# Design review: a minibinder against a Bacillota acyltransferase

The target is an acyltransferase from Bacillota, possibly a single domain of it, and the binder is a 65-residue minibinder. Every structure and every effect on binding described here is computed, not measured.

Target sequence: MGFGNVGIFDKKYDRGIWQNNGIVKLEKNINIGHGVKIVNFGELVLGDSIKITANSQLISYKRIEIGSNTIISWDNLIMDTDFHKIKNFNGEVINQNKDIIIGKCVWIGCRCLILKGSKLPNNSVIAAGSIINKDLFENK

Starting design: QTFYFPWWNLNLSQKDGRLGVRVYDDDDDDDDDIVESSIPVDLNDPEATSKILDELISEVLELSQ

The two are predicted to dock like this:
Amino acid sequence: MGFGNVGIFDKKYDRGIWQNNGIVKLEKNINIGHGVKIVNFGELVLGDSIKITANSQLISYKRIEIGSNTIISWDNLIMDTDFHKIKNFNGEVINQNKDIIIGKCVWIGCRCLILKGSKLPNNSVIAAGSIINKDLFENK
Amino acid sequence: QTFYFPWWNLNLSQKDGRLGVRVYDDDDDDDDDIVESSIPVDLNDPEATSKILDELISEVLELSQ
Repeated sequence: MGFGNVGIFDKKYDRGIWQNNGIVKLEKNINIGHGVKIVNFGELVLGDSIKITANSQLISYKRIEIGSNTIISWDNLIMDTDFHKIKNFNGEVINQNKDIIIGKCVWIGCRCLILKGSKLPNNSVIAAGSIINKDLFENK
Repeated sequence: QTFYFPWWNLNLSQKDGRLGVRVYDDDDDDDDDIVESSIPVDLNDPEATSKILDELISEVLELSQ
């Protein structure tokens, strides 16, 4: 990937992480930039020819799906969990993990937060610095 | 199991019944590989596929030393 040419990443200190305790489903060609951290305890579905660039973090405890030809710019956080359970007075978990579904040919700008329940339509362009936590098919 | 990479790029691929991992350090257009490895896989068995990915990643990290 060409993003290492920008000069804002110190490659000596930006270690990548692969931790997989779940199911990974791949298409043909998955490109993962330096410093990317992937943690999977659920299901991770990666489409053909996707690019996940420098220092982005994918954290799947339920399901993260990324459609083919999607480009995820640097320093994104994509996670389908809050990590901590929050319970109501009846002991019921109220912050369940929720799927993240990123469509095909999506361009995600740098430094986005893509949180549980996000659904991004095919061919979307997500501005840098966005916070997404809902289904964008629903007019908002 | 957790694997820590030096600051290289990874390509994960599957082709012709094989699952492959490539490591490359490329800030330019030719994407020269540092190391690569591949192993046959039954893509209809996702649990086996996930274990094979861990084996491939472990192997390419060792070879890249």

## How the starting design sits

The binder pairs two of its strands with the target, backbone to backbone. In the first, F3 and F5 hydrogen-bond to target W18 and G16. In the second, L10, L12 and Q14 pair with target I32, I30 and K28, while the L12 side chain lies against target W18, L26, I30 and I32.

The binder's helix covers target I23, V24 and L26, and its L53, D54 and I57 all meet target W18. From an acidic loop, D25 and D27 form salt bridges to target K11. Each candidate is made from the best design so far, called the parent, and is compared with it.

## The helix and the acidic loop

With Q1T and S50R, the binder is predicted to bind about as strongly as the parent. Either residue at position 1 only grazes the target. S50 hydrogen-bonds to the backbone of target G22 and V24, whereas arginine rests against target N21, which may offset the lost bonds. Neither mutation is kept.

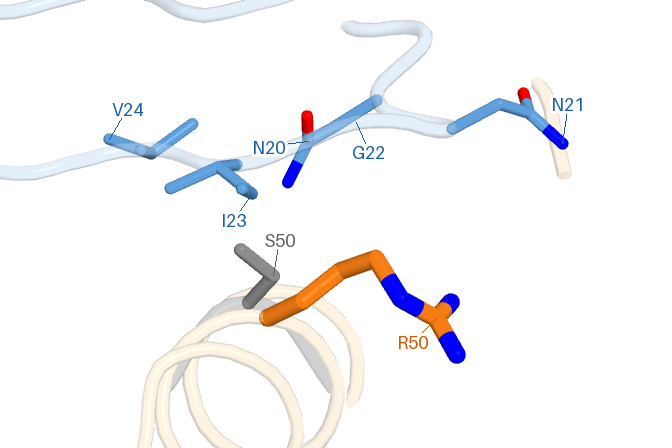
S50R beside target N20, N21, G22, I23 and V24, with the old side chain in gray, the new one in orange and target residues in blue. In every panel, a dashed line is a polar contact in that particular model; the discussion ignores those that don't recur across predictions.

The D27L, E47V candidate is modelled to be about as good a binder as the parent, which stays. Leucine gives up the contact with target G4 and the salt bridge to target K11, and the bridge from binder D25 goes too. Valine lies on target I23 as glutamate does. These salt bridges appear to contribute little, as is common for solvent-exposed charge pairs.

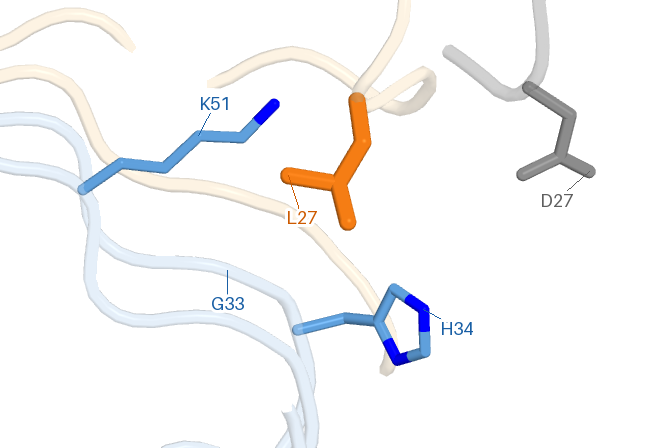
D27L with target G33, H34 and K51, the parent overlaid on the candidate's pose.

## The paired strands and their surroundings

The predicted effect of F5A and D54Q on binding is negligible, and neither is adopted. Alanine keeps the backbone bond to target G16 but no longer packs against it, and glutamine preserves the hydrogen bond to target W18. Binder Y4 also leaves target R15, and D27 loses its bridge to target K11. The surviving hydrogen bonds may be enough to hold the arrangement.

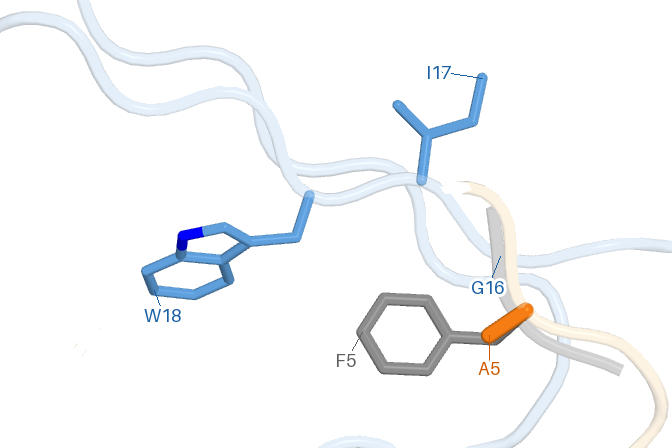
F5A next to target G16, I17 and W18.

If the binder carries F5W and L10I, it is expected to bind much as before. Tryptophan extends the packing at position 5 from target G16 to I17, W18, I32 and V36, and isoleucine retains the backbone bond to target I32. The second strand rearranges, with L12 gaining a backbone bond to target N29 and Q14 losing its own to target K28. The broader contact brings no net gain, so the parent stands.

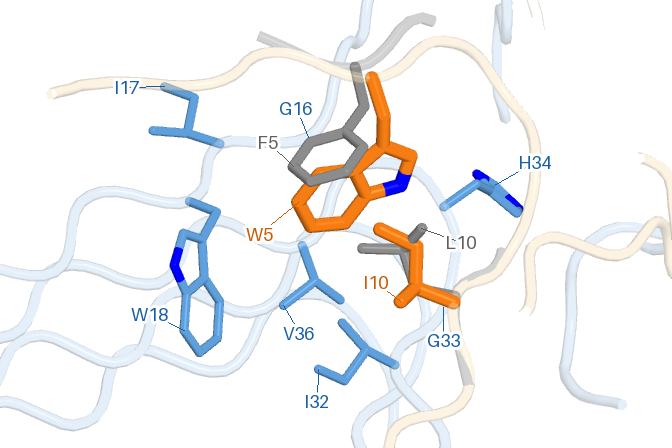
F5W and L10I among target G16, I17, W18, I32, H34 and V36.

P6E with I57L gives a candidate computed to match the parent, and it is not carried forward. Proline has no lasting contact, and glutamate only brushes target R15 and G16. Leucine takes over the packing on target W18, a conservative exchange of hydrophobic side chains. A new contact between binder W7 and target H34 makes no evident difference.

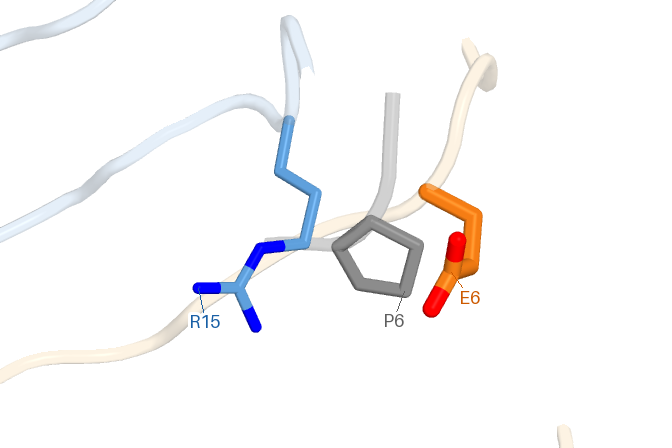
P6E near target R15.

Together, L10D and L12H greatly reduce predicted binding and are rejected. In the parent both leucines pair with the target backbone, and L12 sits against target W18, L26, I30 and I32. The candidate cannot be placed reliably, so its contacts are unknown. A charge and a polar ring probably suit this hydrophobic region poorly, although their effects cannot be separated.

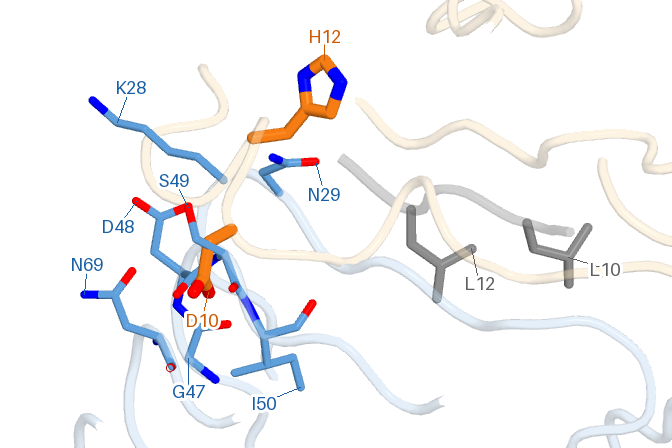
L10D and L12H overlaid on the parent's pose, with target K28, N29, G47, D48, S49, I50 and N69.

Mutated by Q1A and F3M, the binder is predicted to hold the target about equally well. Position 1 remains peripheral, and methionine reproduces both the backbone bond and the packing on target W18, suggesting that position 3 needs no aromatic ring. The second strand again trades its backbone bond to target K28 for one to N29. The parent is unchanged.

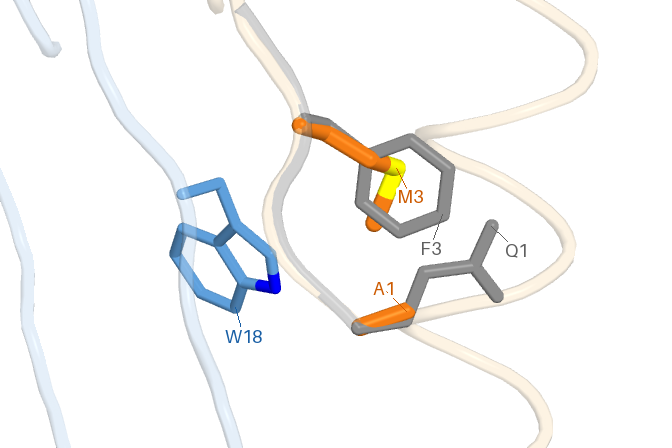
F3M and Q1A with target W18.

The Q1Y, E47V candidate is a worse predicted binder than the parent and is dropped. Tyrosine gains a backbone bond to target N20, and valine still lies on target I23. Elsewhere, binder Y4 leaves target R15, Q14 loses its backbone bond to target K28, and D25 its bridge to target K11. Since E47V is tolerated alongside D27L, tyrosine is the likelier cause, perhaps by shifting how the first strand lies.

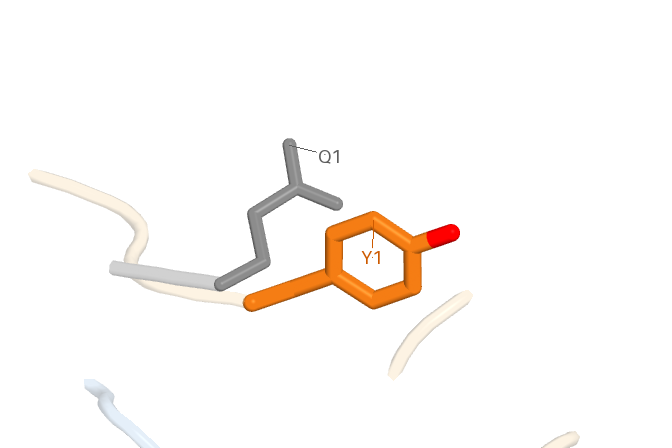
Q1Y, with no target residue near enough to be drawn.

The effect of F5W and L19V is an improvement in predicted binding. Tryptophan again spreads across target G16, I17, W18, I32 and V36, while position 19 loses its faint contact with target L26. The second strand shifts toward target N29, and binder S13 settles on target K28. F5W brings no gain when paired with L10I, so the benefit seems to depend on the accompanying mutation and cannot be assigned to tryptophan alone. This candidate becomes the parent.

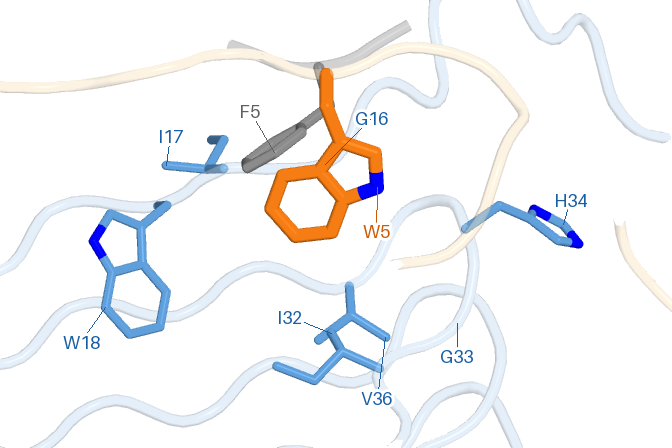
F5W beside target G16, I17, W18, I32, G33, H34 and V36.

## The helix face and the loop between the strands

With S13G and S50M, the binder is expected to bind far less strongly, and both are discarded. Glycine gives up serine's packing on target K28 and its hydrogen bond to the target N29 backbone. Methionine touches target G22 but loses the bonds to the backbone there and at V24. Binder L12 and T49 also leave target L26, and E47 leaves target I23. Because arginine is tolerated at position 50, bulk alone is an unlikely explanation, and glycine may be loosening the strand.

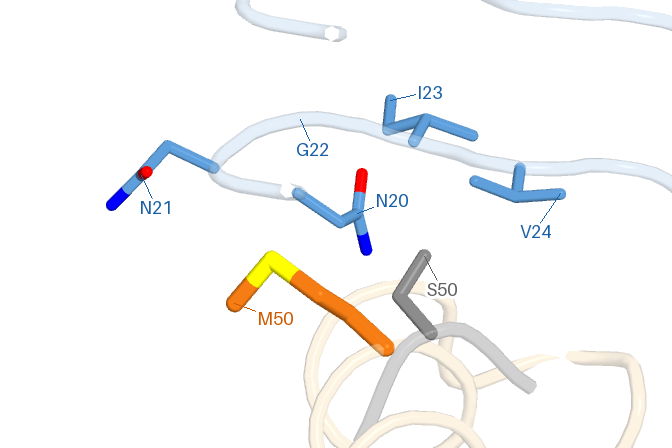
S50M alongside target N20, N21, G22, I23 and V24.

The P6A, T49A candidate is modelled as a better binder and becomes the parent. A6 packs against target K12, and neighbouring W7 gains both that contact and a backbone bond to target K11. Position 49 lets go of target L26, W5 loses target W18 and V36, and Q14 gains a hydrogen bond to the target V24 backbone. Removing proline's rigid ring plausibly lets the loop fit more closely, though T49A may also contribute.

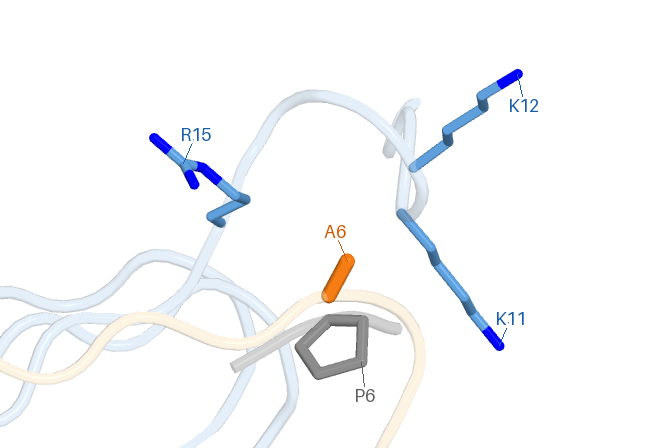
P6A with target K11, K12 and R15.

W7Y and L12E together cause a large fall in predicted binding, and the parent is retained. No dependable pose emerges to show what becomes of the W7 contacts with target K11 and K12, or the L12 contacts with target W18, L26 and I32. Burying a carboxylate among hydrophobic side chains is costly, and the similar result with L12H points to position 12. Neither substitution there is tested alone, however.

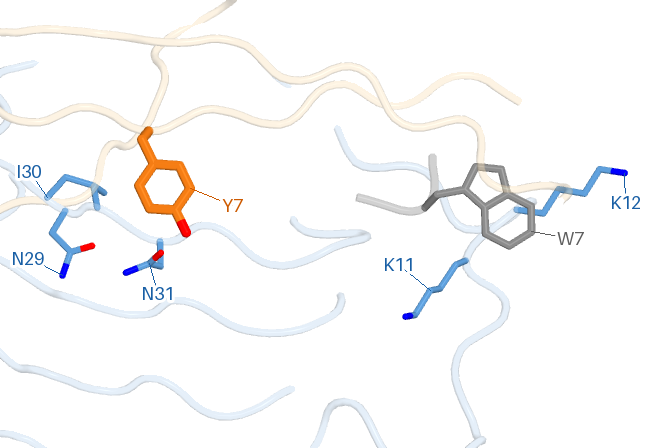
W7Y overlaid on the parent's pose, with target K11, K12, N29, I30 and N31.

If N9S and D54A are introduced, predicted binding is far weaker, so neither is kept. Serine retains asparagine's packing on target G33 and its hydrogen bond to the target H34 backbone. Alanine loses the hydrogen bonds to target W18 and N20 and scarcely reaches the target. Taken with the tolerated D54Q, this suggests that position 54 needs a side chain able to accept a hydrogen bond from the indole NH of target W18.

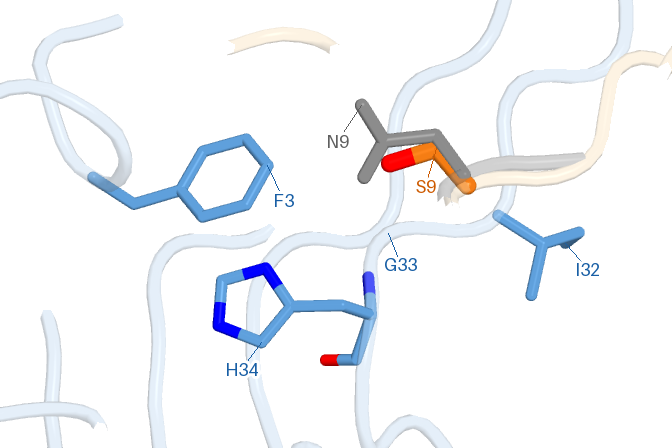
N9S near target F3, I32, G33 and H34.

The candidate with W5L and D26H is computed to bind less well than the parent and is set aside. Leucine keeps the backbone bond to target G16 but packs on target W18 in place of I32. Histidine loses the salt bridge that D26 makes to target K11 in this parent. Binder A6 and W7 also release target K12, and the W7 backbone bond to target K11 disappears. Either mutation could be unseating that loop.

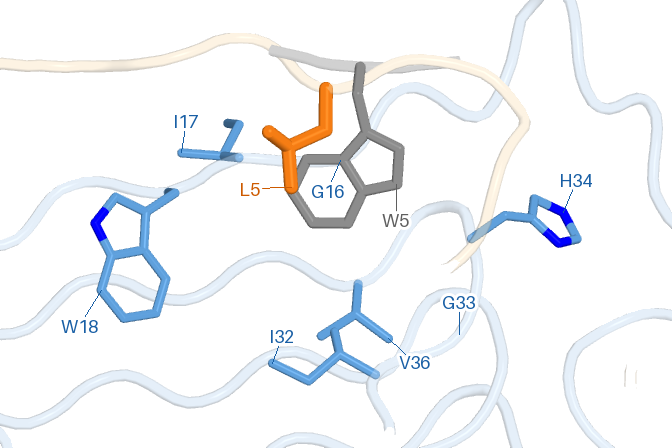
W5L among target G16, I17, W18, I32, H34 and V36.

## The target edge from I23 to K28

F3L with S50T improves predicted binding, and both pass into the new parent. Leucine keeps phenylalanine's backbone bond and packing at target W18. Threonine preserves serine's hydrogen bond to the target V24 backbone and adds packing on target I23 and V24. Farther away, binder N9 and D26 gain contacts with target F3. Adding a methyl while keeping the hydroxyl is a plausible source of the gain, but F3L may share in it.

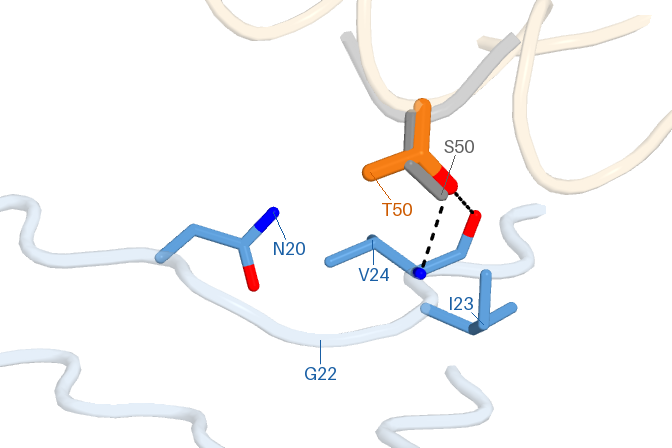
S50T beside target N20, G22, I23 and V24.

With W8V and Q14L, the binder is predicted to bind less strongly, and the parent stays. Position 8 only skims target G33 and H34 in either form. Leucine retains the packing on target L26 and the backbone bond to target E27, but cannot replace glutamine's hydrogen bonds to the backbone of target V24 and L26. Binder D26 also loses its bond to target F3. These losses seem to outweigh new contacts from binder S13 and K15, though valine could affect the loop's shape.

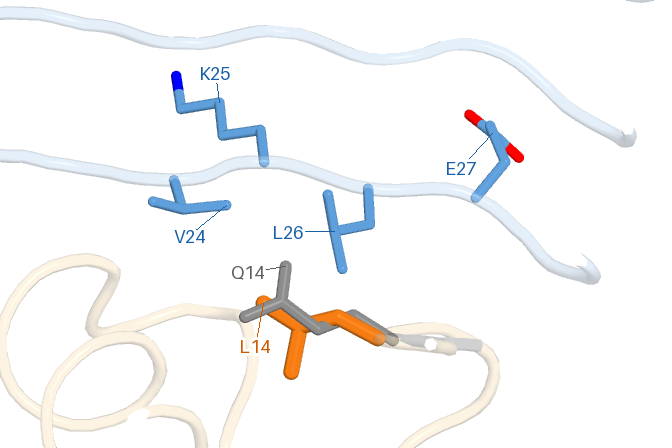
Q14L with target V24, K25, L26 and E27.

The K15E, P46D candidate is a weaker predicted binder than the parent and is not adopted. Glutamate still lies on target K28, but the salt bridge to target E27 is gone, leaving like charges near each other. Aspartate keeps proline's contact with target K25 and adds target I23, while Q14 loses its bond to the target V24 backbone. The charge reversal is the more obvious explanation, although it is not isolated.

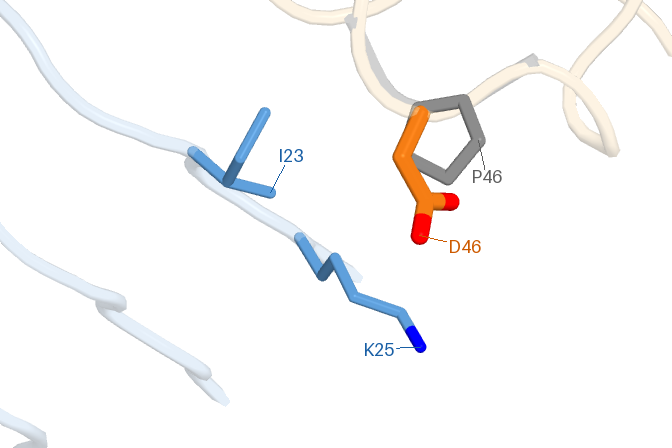
P46D next to target I23 and K25.

## The whole interface

The best design overall is the F3L, S50T candidate, which also inherits F5W, L19V, P6A and T49A. It is predicted to bind far better than the starting design, and its interface is modelled with confidence.

Final design: QTLYWAWWNLNLSQKDGRVGVRVYDDDDDDDDDIVESSIPVDLNDPEAATKILDELISEVLELSQ

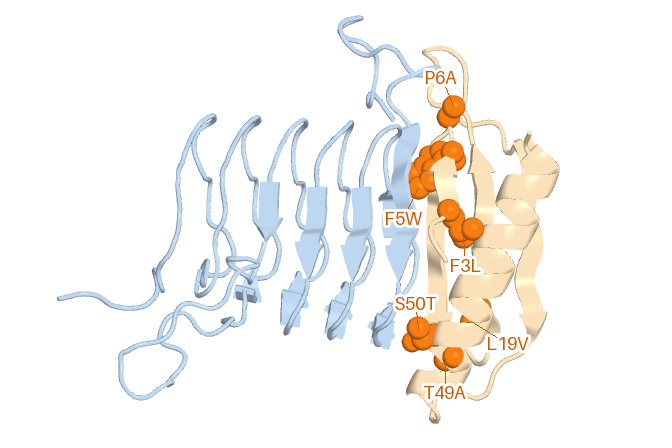
The final complex, with the target in pale blue, the binder in pale orange and the side chains that differ from the start as orange spheres.

The predictions favor a binder that pairs one strand with target G16 and W18, pairs another along target E27 to I32, and covers the hydrophobic surface between them. Binder L3, L12, L53 and I57 gather around target W18. Positions 3 and 57 accept other hydrophobic side chains, while position 12 is best left as leucine. The best design has tryptophan at position 5, reaching target I32, followed by a small residue at 6 and a W7 that lies along target K11 and K12.

Around this core, the predictions favor specific polar groups on the binder: a hydrogen-bond acceptor at 54 for target W18, threonine at 50 and glutamine at 14 for the target backbone near V24, and a positive charge at 15 opposite target E27. The salt bridges from binder D25 and D27 appear dispensable in the starting design.

The changes to avoid most are polar or charged residues at binder positions 10 and 12, glycine at 13 combined with methionine at 50, and loss of the acceptor at 54. Tyrosine at 1, leucine at 14 and glutamate at 15 also appear in weaker predicted binders. Every candidate carries a pair of mutations, so each of these single-position preferences remains an inference.